# A nanobody against a RelE/ParE toxin

How can a nanobody grip a mostly helical surface where greasy side chains lie beside charged ones? It has to cover the former without leaving the latter short of water or a partner. The target here is a RelE/ParE family toxin from Campylobacter ureolyticus.

Target sequence: MIIYSSRFYKELENITAFILKDSQQRALKFSDELFLKIENIPNHPLAYPEYKDNEFIRKLIYKKYVIPFEILKDDIYILGIFKNNLWSK

Starting nanobody: QVQLVESGGGLVQPGGSLRLSCVDSRSISGVNPLNWYRQAPGKERELVAALLRPRFTLYADSVKGRFTISRDNAKNTVYLQMRDLKPEDTAVYYCNLKPRGSPDSPPWGQGTQVTVSS

Predicted starting complex, target first:
């Protein structure tokens, strides 16, 4: 089961609002492709690289964005979405 | 063949409210994104709101904070709740399953007219 944090939704909203000002079509495509990538994580969750040498946090990279996540039992917790190394738990 | 039917439009004064409905007459799966668009006379059709995932929506800047998109899966219906309506919102409103121009998108319906006038 994939569980999205409130931080992820807030950060994604800001990113998509920026893209939307340039192109409605690009904002829709970015958002849909991003969710499809995230929804694929449960297929091979351990195939994703570790985030900043933290053995409990892994990352999905999509375009220039990093999406940190945790695996807890059978659940995937999506922690956020950001550009570069500004994210902290 | 997939057919989307819009309803709920009408004539309303500035500051008023309307709720538009989009019914999928062919029971389209709720897994596909459903979007609201509008087209004013002489203008291109533009995105108003997109329901991309149950907890993730996009809104055009011109309607953000005034319009709310939502879904009732039991009725196979997507709604656009419009509040604080302005003359600039006058248009024919359409719903469709995917971004404009997608090969898998059903044809546009007749739409529903919203007219905001004193």
């Amino acid at each position: 089961m994939i569980i999205y944090s409130s931080r992820f939704y807030k950060e994604l909203e800001n990113i998509t609002a920026f893209i939307l000002k340039d192109s409605q079509q690009r904002a829709l495509k970015f958002s849909d492709e991003l969710f499809l990538k995230i929804e694929n994580i449960p297929n091979h969750p351990l195939a994703y690289p570790e985030y900043k040498d933290n053995e409990f946090i892994r990352k999905l990279i999509y375009k220039k964005y990093v999406i940190p996540f945790e695996i807890l039992k059978d659940d995937i917790y999506i922690l956020g979405i950001f550009k570069n190394n500004l994210w902290s738990k | 063949q997939v057919q989307l039917v819009e309803s709920g439009g009408g004539l309303v004064q500035p500051g008023g409210s309307l709720r538009l409905s989009c019914v999928d007459s062919r029971s389209i799966s709720g897994v596909n994104p459903l979007n609201w668009y509008r087209q004013a006379p002489g203008k291109e059709r533009e995105l108003v709101a997109a329901l991309l995932r149950p907890r993730f929506t996009l809104y055009a800047d011109s309607v953000k904070g005034r319009f709310t998109i939502s879904r009732d899966n039991a009725k196979n219906t997507v709604y656009l709740q419009m509040r604080d309506l302005k003359p600039e919102d006058t248009a024919v409103y359409y719903c469709n399953l995917k971004p404009r121009g997608s090969p898998d998108s059903p044809p546009w319906g007749q739409g529903t007219q919203v007219t905001v006038s004193s």

Numbering is sequential along each chain, not by an antibody scheme. Every structure and outcome reflects a computed view of the interface rather than an experiment. Each mutant is compared with the baseline, the best design so far, and all mutations are in the binder.

## CDR2 and the helical face

What happens with R53->Q and L58->P, both in CDR2?

Prediction: The pair is strongly deleterious, leaving no reliable binding pose. In the baseline, R53 forms salt bridges with target D32 and E39, while L58 lies against target T16, A27 and L28. Glutamine lacks the charge and proline constrains the backbone, so either could be responsible.

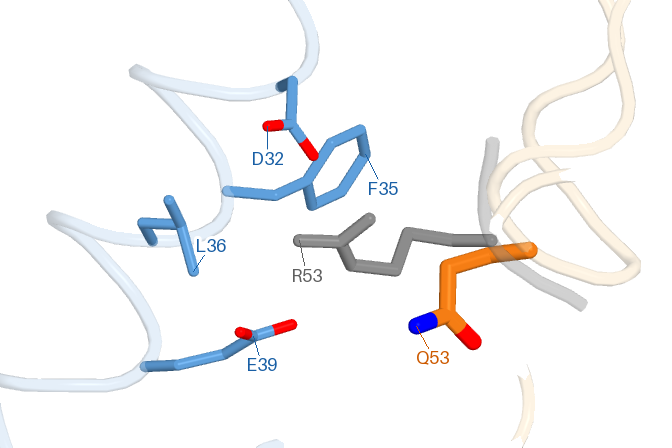
R53->Q overlaid on the baseline pose near target D32, F35 and E39, with the old side chain gray, the new one orange and target residues blue. Here and below, any dashes link polar atoms that lie close in one sampled model; a bond that most other predictions lack is treated as absent in the text.

How do the CDR2 mutations L52->H, R53->Y and F56->K fare?

Prediction: Together they are highly deleterious, and the complex becomes uncertain. L52 only grazes the target, but F56 nestles among target Y9, L12, E13, T16 and F35. Lysine probably suits that largely nonpolar patch poorly, and tyrosine cannot replace R53's salt bridges.

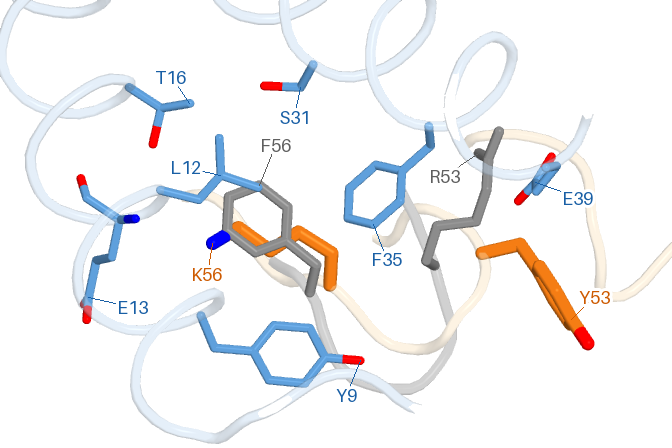
F56->K and R53->Y overlaid on the baseline pose, with target Y9, L12, F35 and E39.

What about L52->F, F56->I and Y59->H, also in CDR2?

Prediction: This mutant is severely deleterious, with no dependable pose. Isoleucine keeps position 56 hydrophobic but removes its flat ring. Added bulk at 52, or changing Y59 at the edge of target L20, could also contribute.

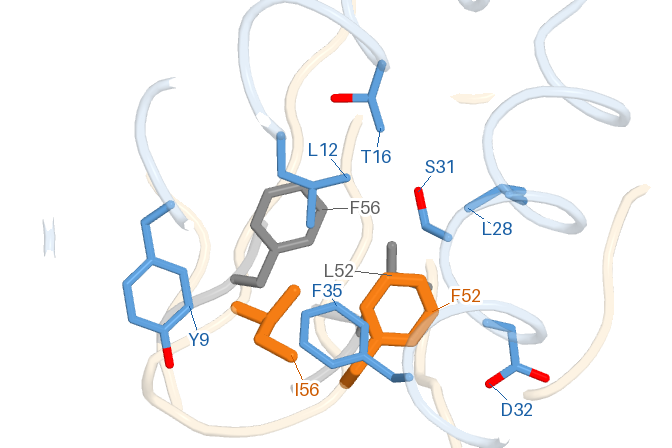
F56->I and L52->F overlaid on the baseline pose, with target Y9, L12, L28 and F35.

What follows from L58->I in CDR2 with P103->S and P106->G in CDR3?

Prediction: The combination is beneficial and becomes the baseline. I58 keeps target T16 and trades A27 and L28 for L20, another hydrophobic partner. Positions 103 and 106 make no lasting contact, but binder R100 gains a salt bridge to target E39 as binder P99 leaves target L28. Removing the prolines may let CDR3 resettle, though no mutation is tested alone.

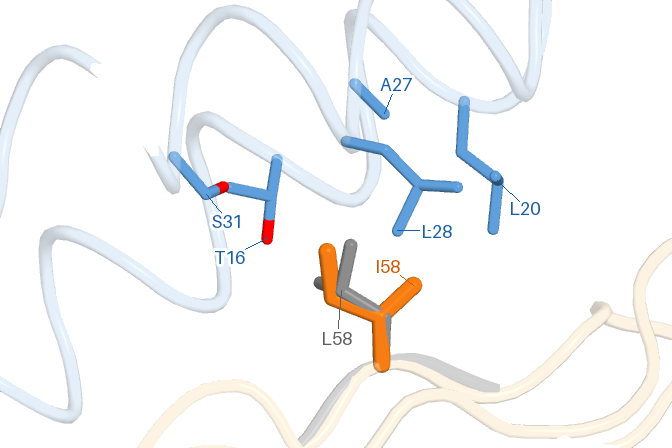
L58->I beside target T16, L20, A27 and L28.

How does CDR2 respond to F56->M and Y59->F?

Prediction: The effect is strongly deleterious, and no convincing pose emerges. Y59 gives up only a hydroxyl at the interface's margin, so the likelier cause is flexible methionine replacing the ring beside target Y9 and F35.

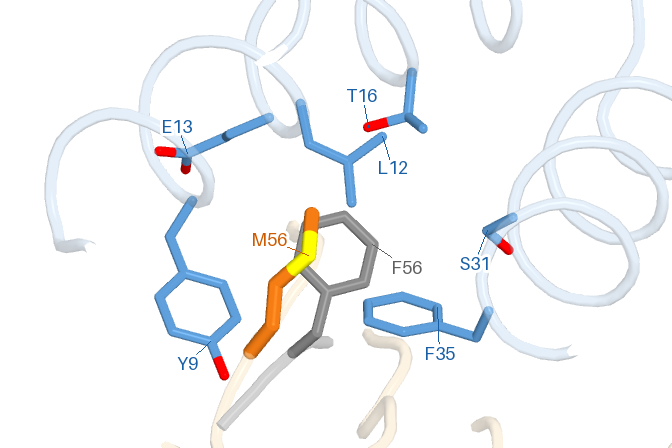
F56->M among target Y9, L12, T16 and F35.

## CDR1, CDR3 and the acidic patch

What does L34->V in CDR1 do alone?

Prediction: It is beneficial and is carried forward. Neither side chain steadily touches the target, so contacts do not explain the gain.

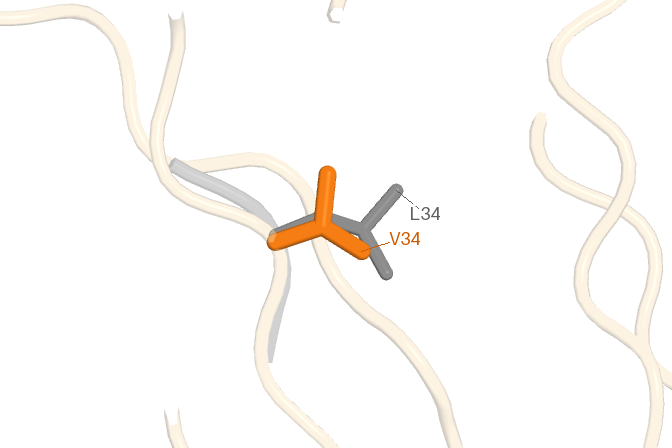
L34->V, with no target residue near enough to draw.

What if R53->G in CDR2 accompanies R100->L in CDR3?

Prediction: The result is highly deleterious, with no trustworthy pose. Both arginines pair with target E39, and R53 also reaches target D32. Removing both plausibly leaves these acids poorly matched.

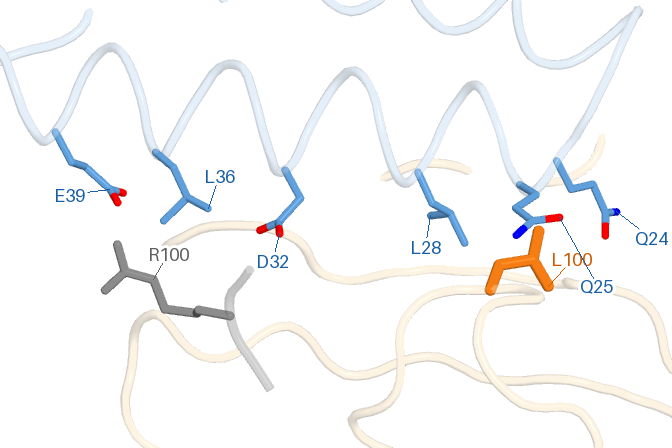
R100->L overlaid on the baseline pose, with target L28, D32, L36 and E39.

What is the effect of L52->W in CDR2?

Prediction: It is neutral, and the baseline stands. Leucine contacts target L28, whereas tryptophan also covers S31, D32 and F35. Binder N32 gains a hydrogen bond to target E39, but R53 loses its salt bridges and its contact with target F35. Gains and losses seem to cancel.

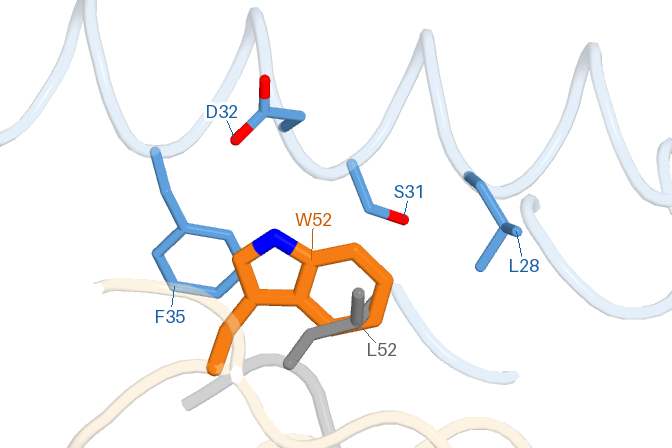
L52->W against target L28, S31, D32 and F35.

How does CDR3 take K98->D, R100->L and G101->R?

Prediction: The set is deleterious. L100 rests on target L28 and K29 instead of pairing with E39. G101's backbone hydrogen bond to target D32 disappears, as does K98's faint contact. Losing these polar links may explain the decline. A pose survives R100->L here, which hints that R53->G contributes to the earlier collapse.

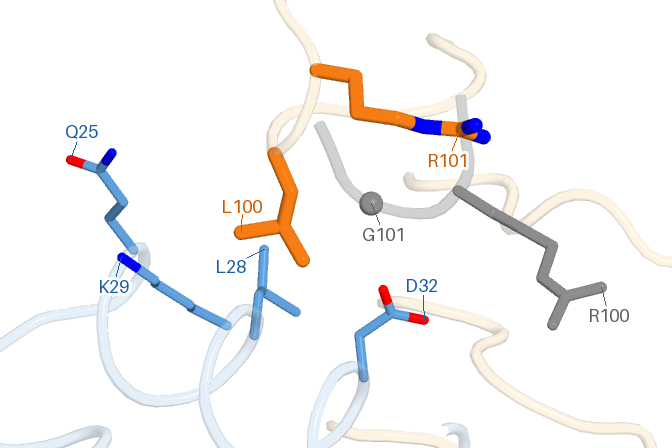
R100->L and G101->R near target L28, K29 and D32, with the baseline binder overlaid on the new pose.

What comes of P33->A in CDR1 with L52->M and R55->Y in CDR2?

Prediction: These mutations are jointly deleterious. M52 adds target S31 to its L28 contact, but A33 loses proline's light touch on target D32, and Y55 only brushes target Y9, where arginine sits snugly. Binder R53 also loses its salt bridge to D32, with no new charged partner to compensate.

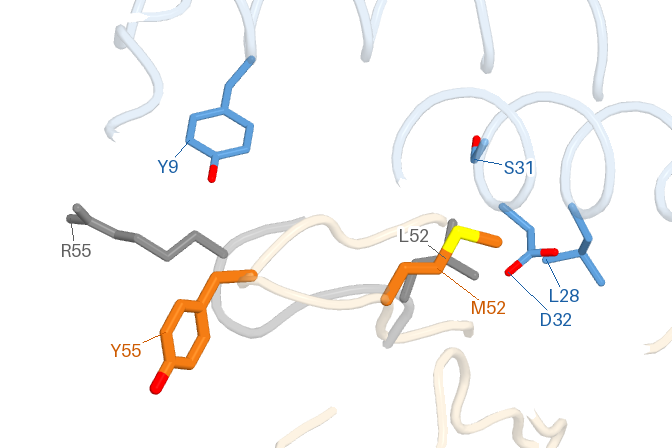
L52->M and R55->Y with target Y9, L28, S31 and D32.

And P33->R in CDR1 with L52->V in CDR2?

Prediction: This pair is beneficial and joins the baseline. R33 lies along target L28 and takes over the salt bridge to target D32 from R53. V52 moves from target L28 to F35, and binder P54 meets target Y4 and F35. Arginine plausibly suits a spot where a leucine adjoins an acid, though valine may share the credit.

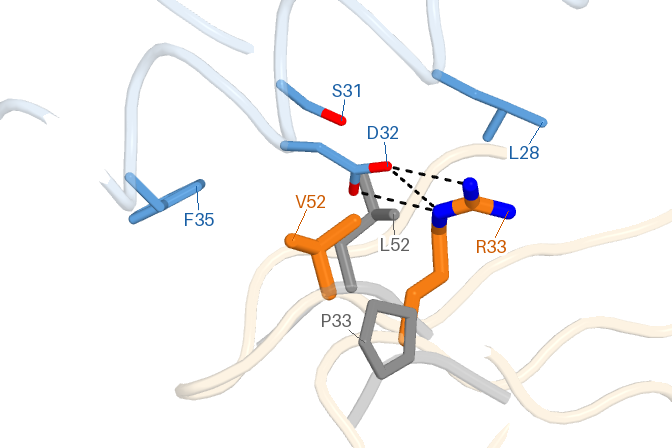
L52->V and P33->R beside target L28, S31, D32 and F35.

## The aromatic patch and its neighbors

What results from P54->E in CDR2 and K98->N in CDR3?

Prediction: The change is beneficial, so both mutations are kept. Neither new residue holds a steady contact, whereas P54 touches target Y4 and F35, and K98 skims target D32. Binder R55 now reaches Y4 and hydrogen-bonds to target Y9, and R53 regains F35. This improved fit may outweigh the lost salt bridges from binder D61 to target K21 and binder R100 to target E39.

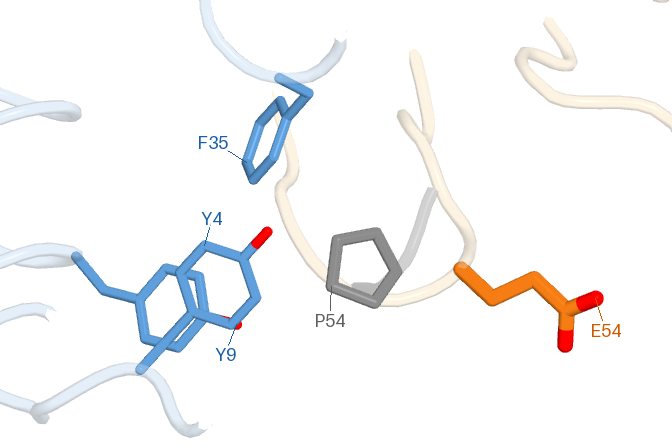
P54->E near target Y4, Y9 and F35.

How do N35->Y in CDR1 and R55->I in CDR2 perform?

Prediction: They are severely deleterious, and the pose is no longer credible. Isoleucine lacks R55's reach across target Y4, Y9 and F35 and cannot make its hydrogen bond. Tyrosine may also crowd target L28, which N35 scarcely meets.

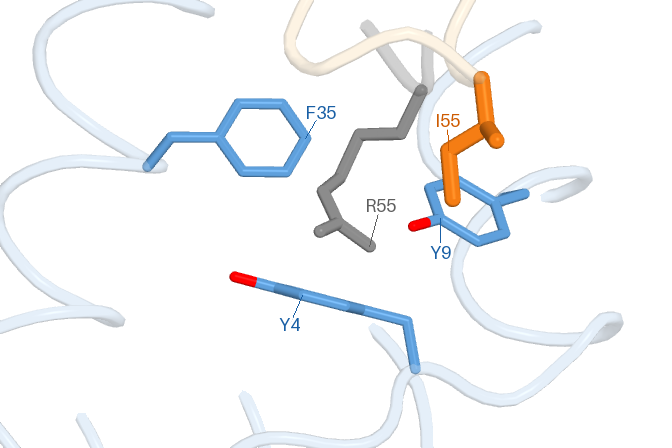
R55->I with target Y4, Y9 and F35.

What does I58->Y in CDR2 do by itself?

Prediction: It is strongly deleterious. Tyrosine keeps target L20, loses T16, reaches L28 and hydrogen-bonds to S31 and the A27 backbone. However, framework L47 loses its backbone hydrogen bond to target Q24 and its contact with L28, while R55 leaves target Y4. The larger ring seems to make its contacts at the expense of the surrounding fit.

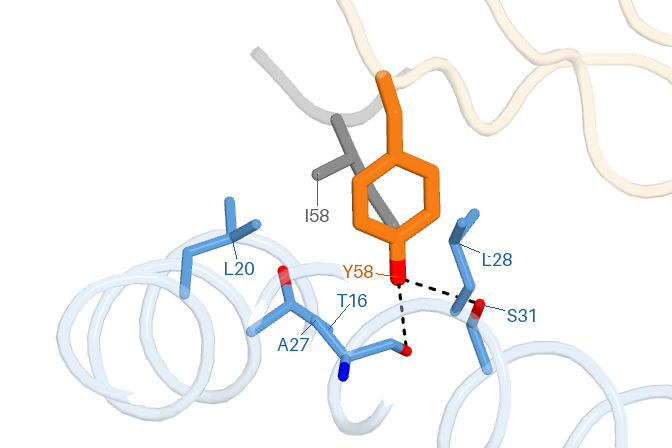
I58->Y among target T16, L20, A27, L28 and S31.

What about R55->K and I58->V in CDR2 with S102->N in CDR3?

Prediction: Their combined effect is deleterious. K55 retains target Y9 but loses the hydrogen bond, along with Y4 and F35. V58 keeps target L20 but not T16, and position 102 still just grazes target D32. The smaller side chains probably cover too little.

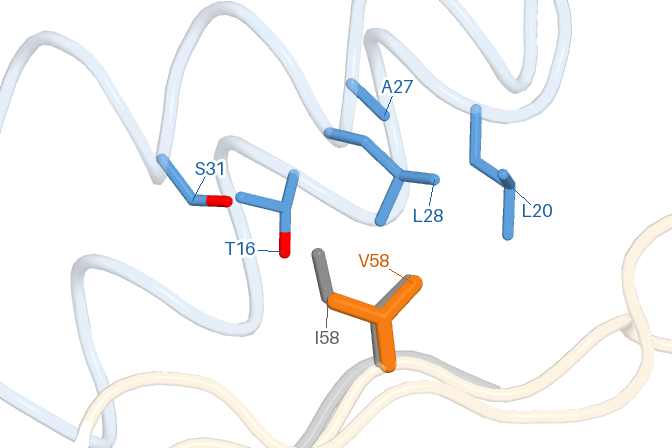
I58->V near target T16 and L20.

What happens when F56->I in CDR2 is paired with S102->R in CDR3?

Prediction: The mutant is highly deleterious, and its pose shifts. I56 holds target Y9, L12 and E13 but loses T16 and F35, while position 102 swaps a glancing contact with target D32 for one with L36. Binder L47's hydrogen bond to target Q24 also goes. Isoleucine may be unable to span the patch as the ring does.

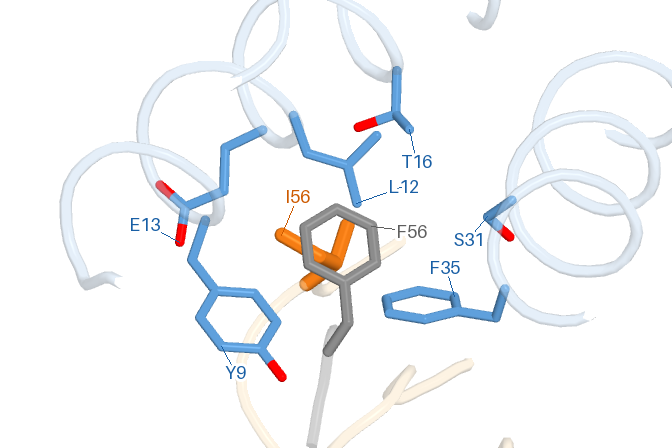
F56->I among target Y9, L12, T16 and F35.

## What the target wants

The best design carries P33->R, L34->V, L52->V, P54->E, L58->I, K98->N, P103->S and P106->G. It is predicted to be far better than the start, with a confidently modelled interface.

Final sequence: QVQLVESGGGLVQPGGSLRLSCVDSRSISGVNRVNWYRQAPGKERELVAALVRERFTIYADSVKGRFTISRDNAKNTVYLQMRDLKPEDTAVYYCNLNPRGSSDSGPWGQGTQVTVSS

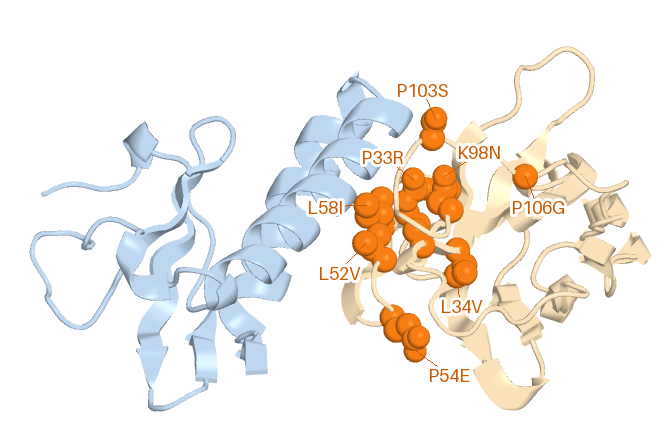
The whole final complex, with the target pale blue, the binder pale orange and side chains that differ from the start as orange spheres.

The predictions favor an interface centered on CDR2, with phenylalanine at binder position 56 spanning target Y9, L12, T16 and F35. Every mutant replacing it fares far worse, although each carries other mutations too. Arginines fit the borders between nonpolar and polar surface: binder R33 at target D32, R53 at E39, and R55 across Y4, Y9 and F35. Compact hydrophobic residues fill in, with binder V52 against target F35 and I58 against T16 and L20, while framework L47 holds target Q24 and L28.

The predictions argue against losing the ring at 56, replacing the arginines at 53 or 55, and putting a bulky tyrosine at 58. New contacts appear to offer little when they displace existing ones.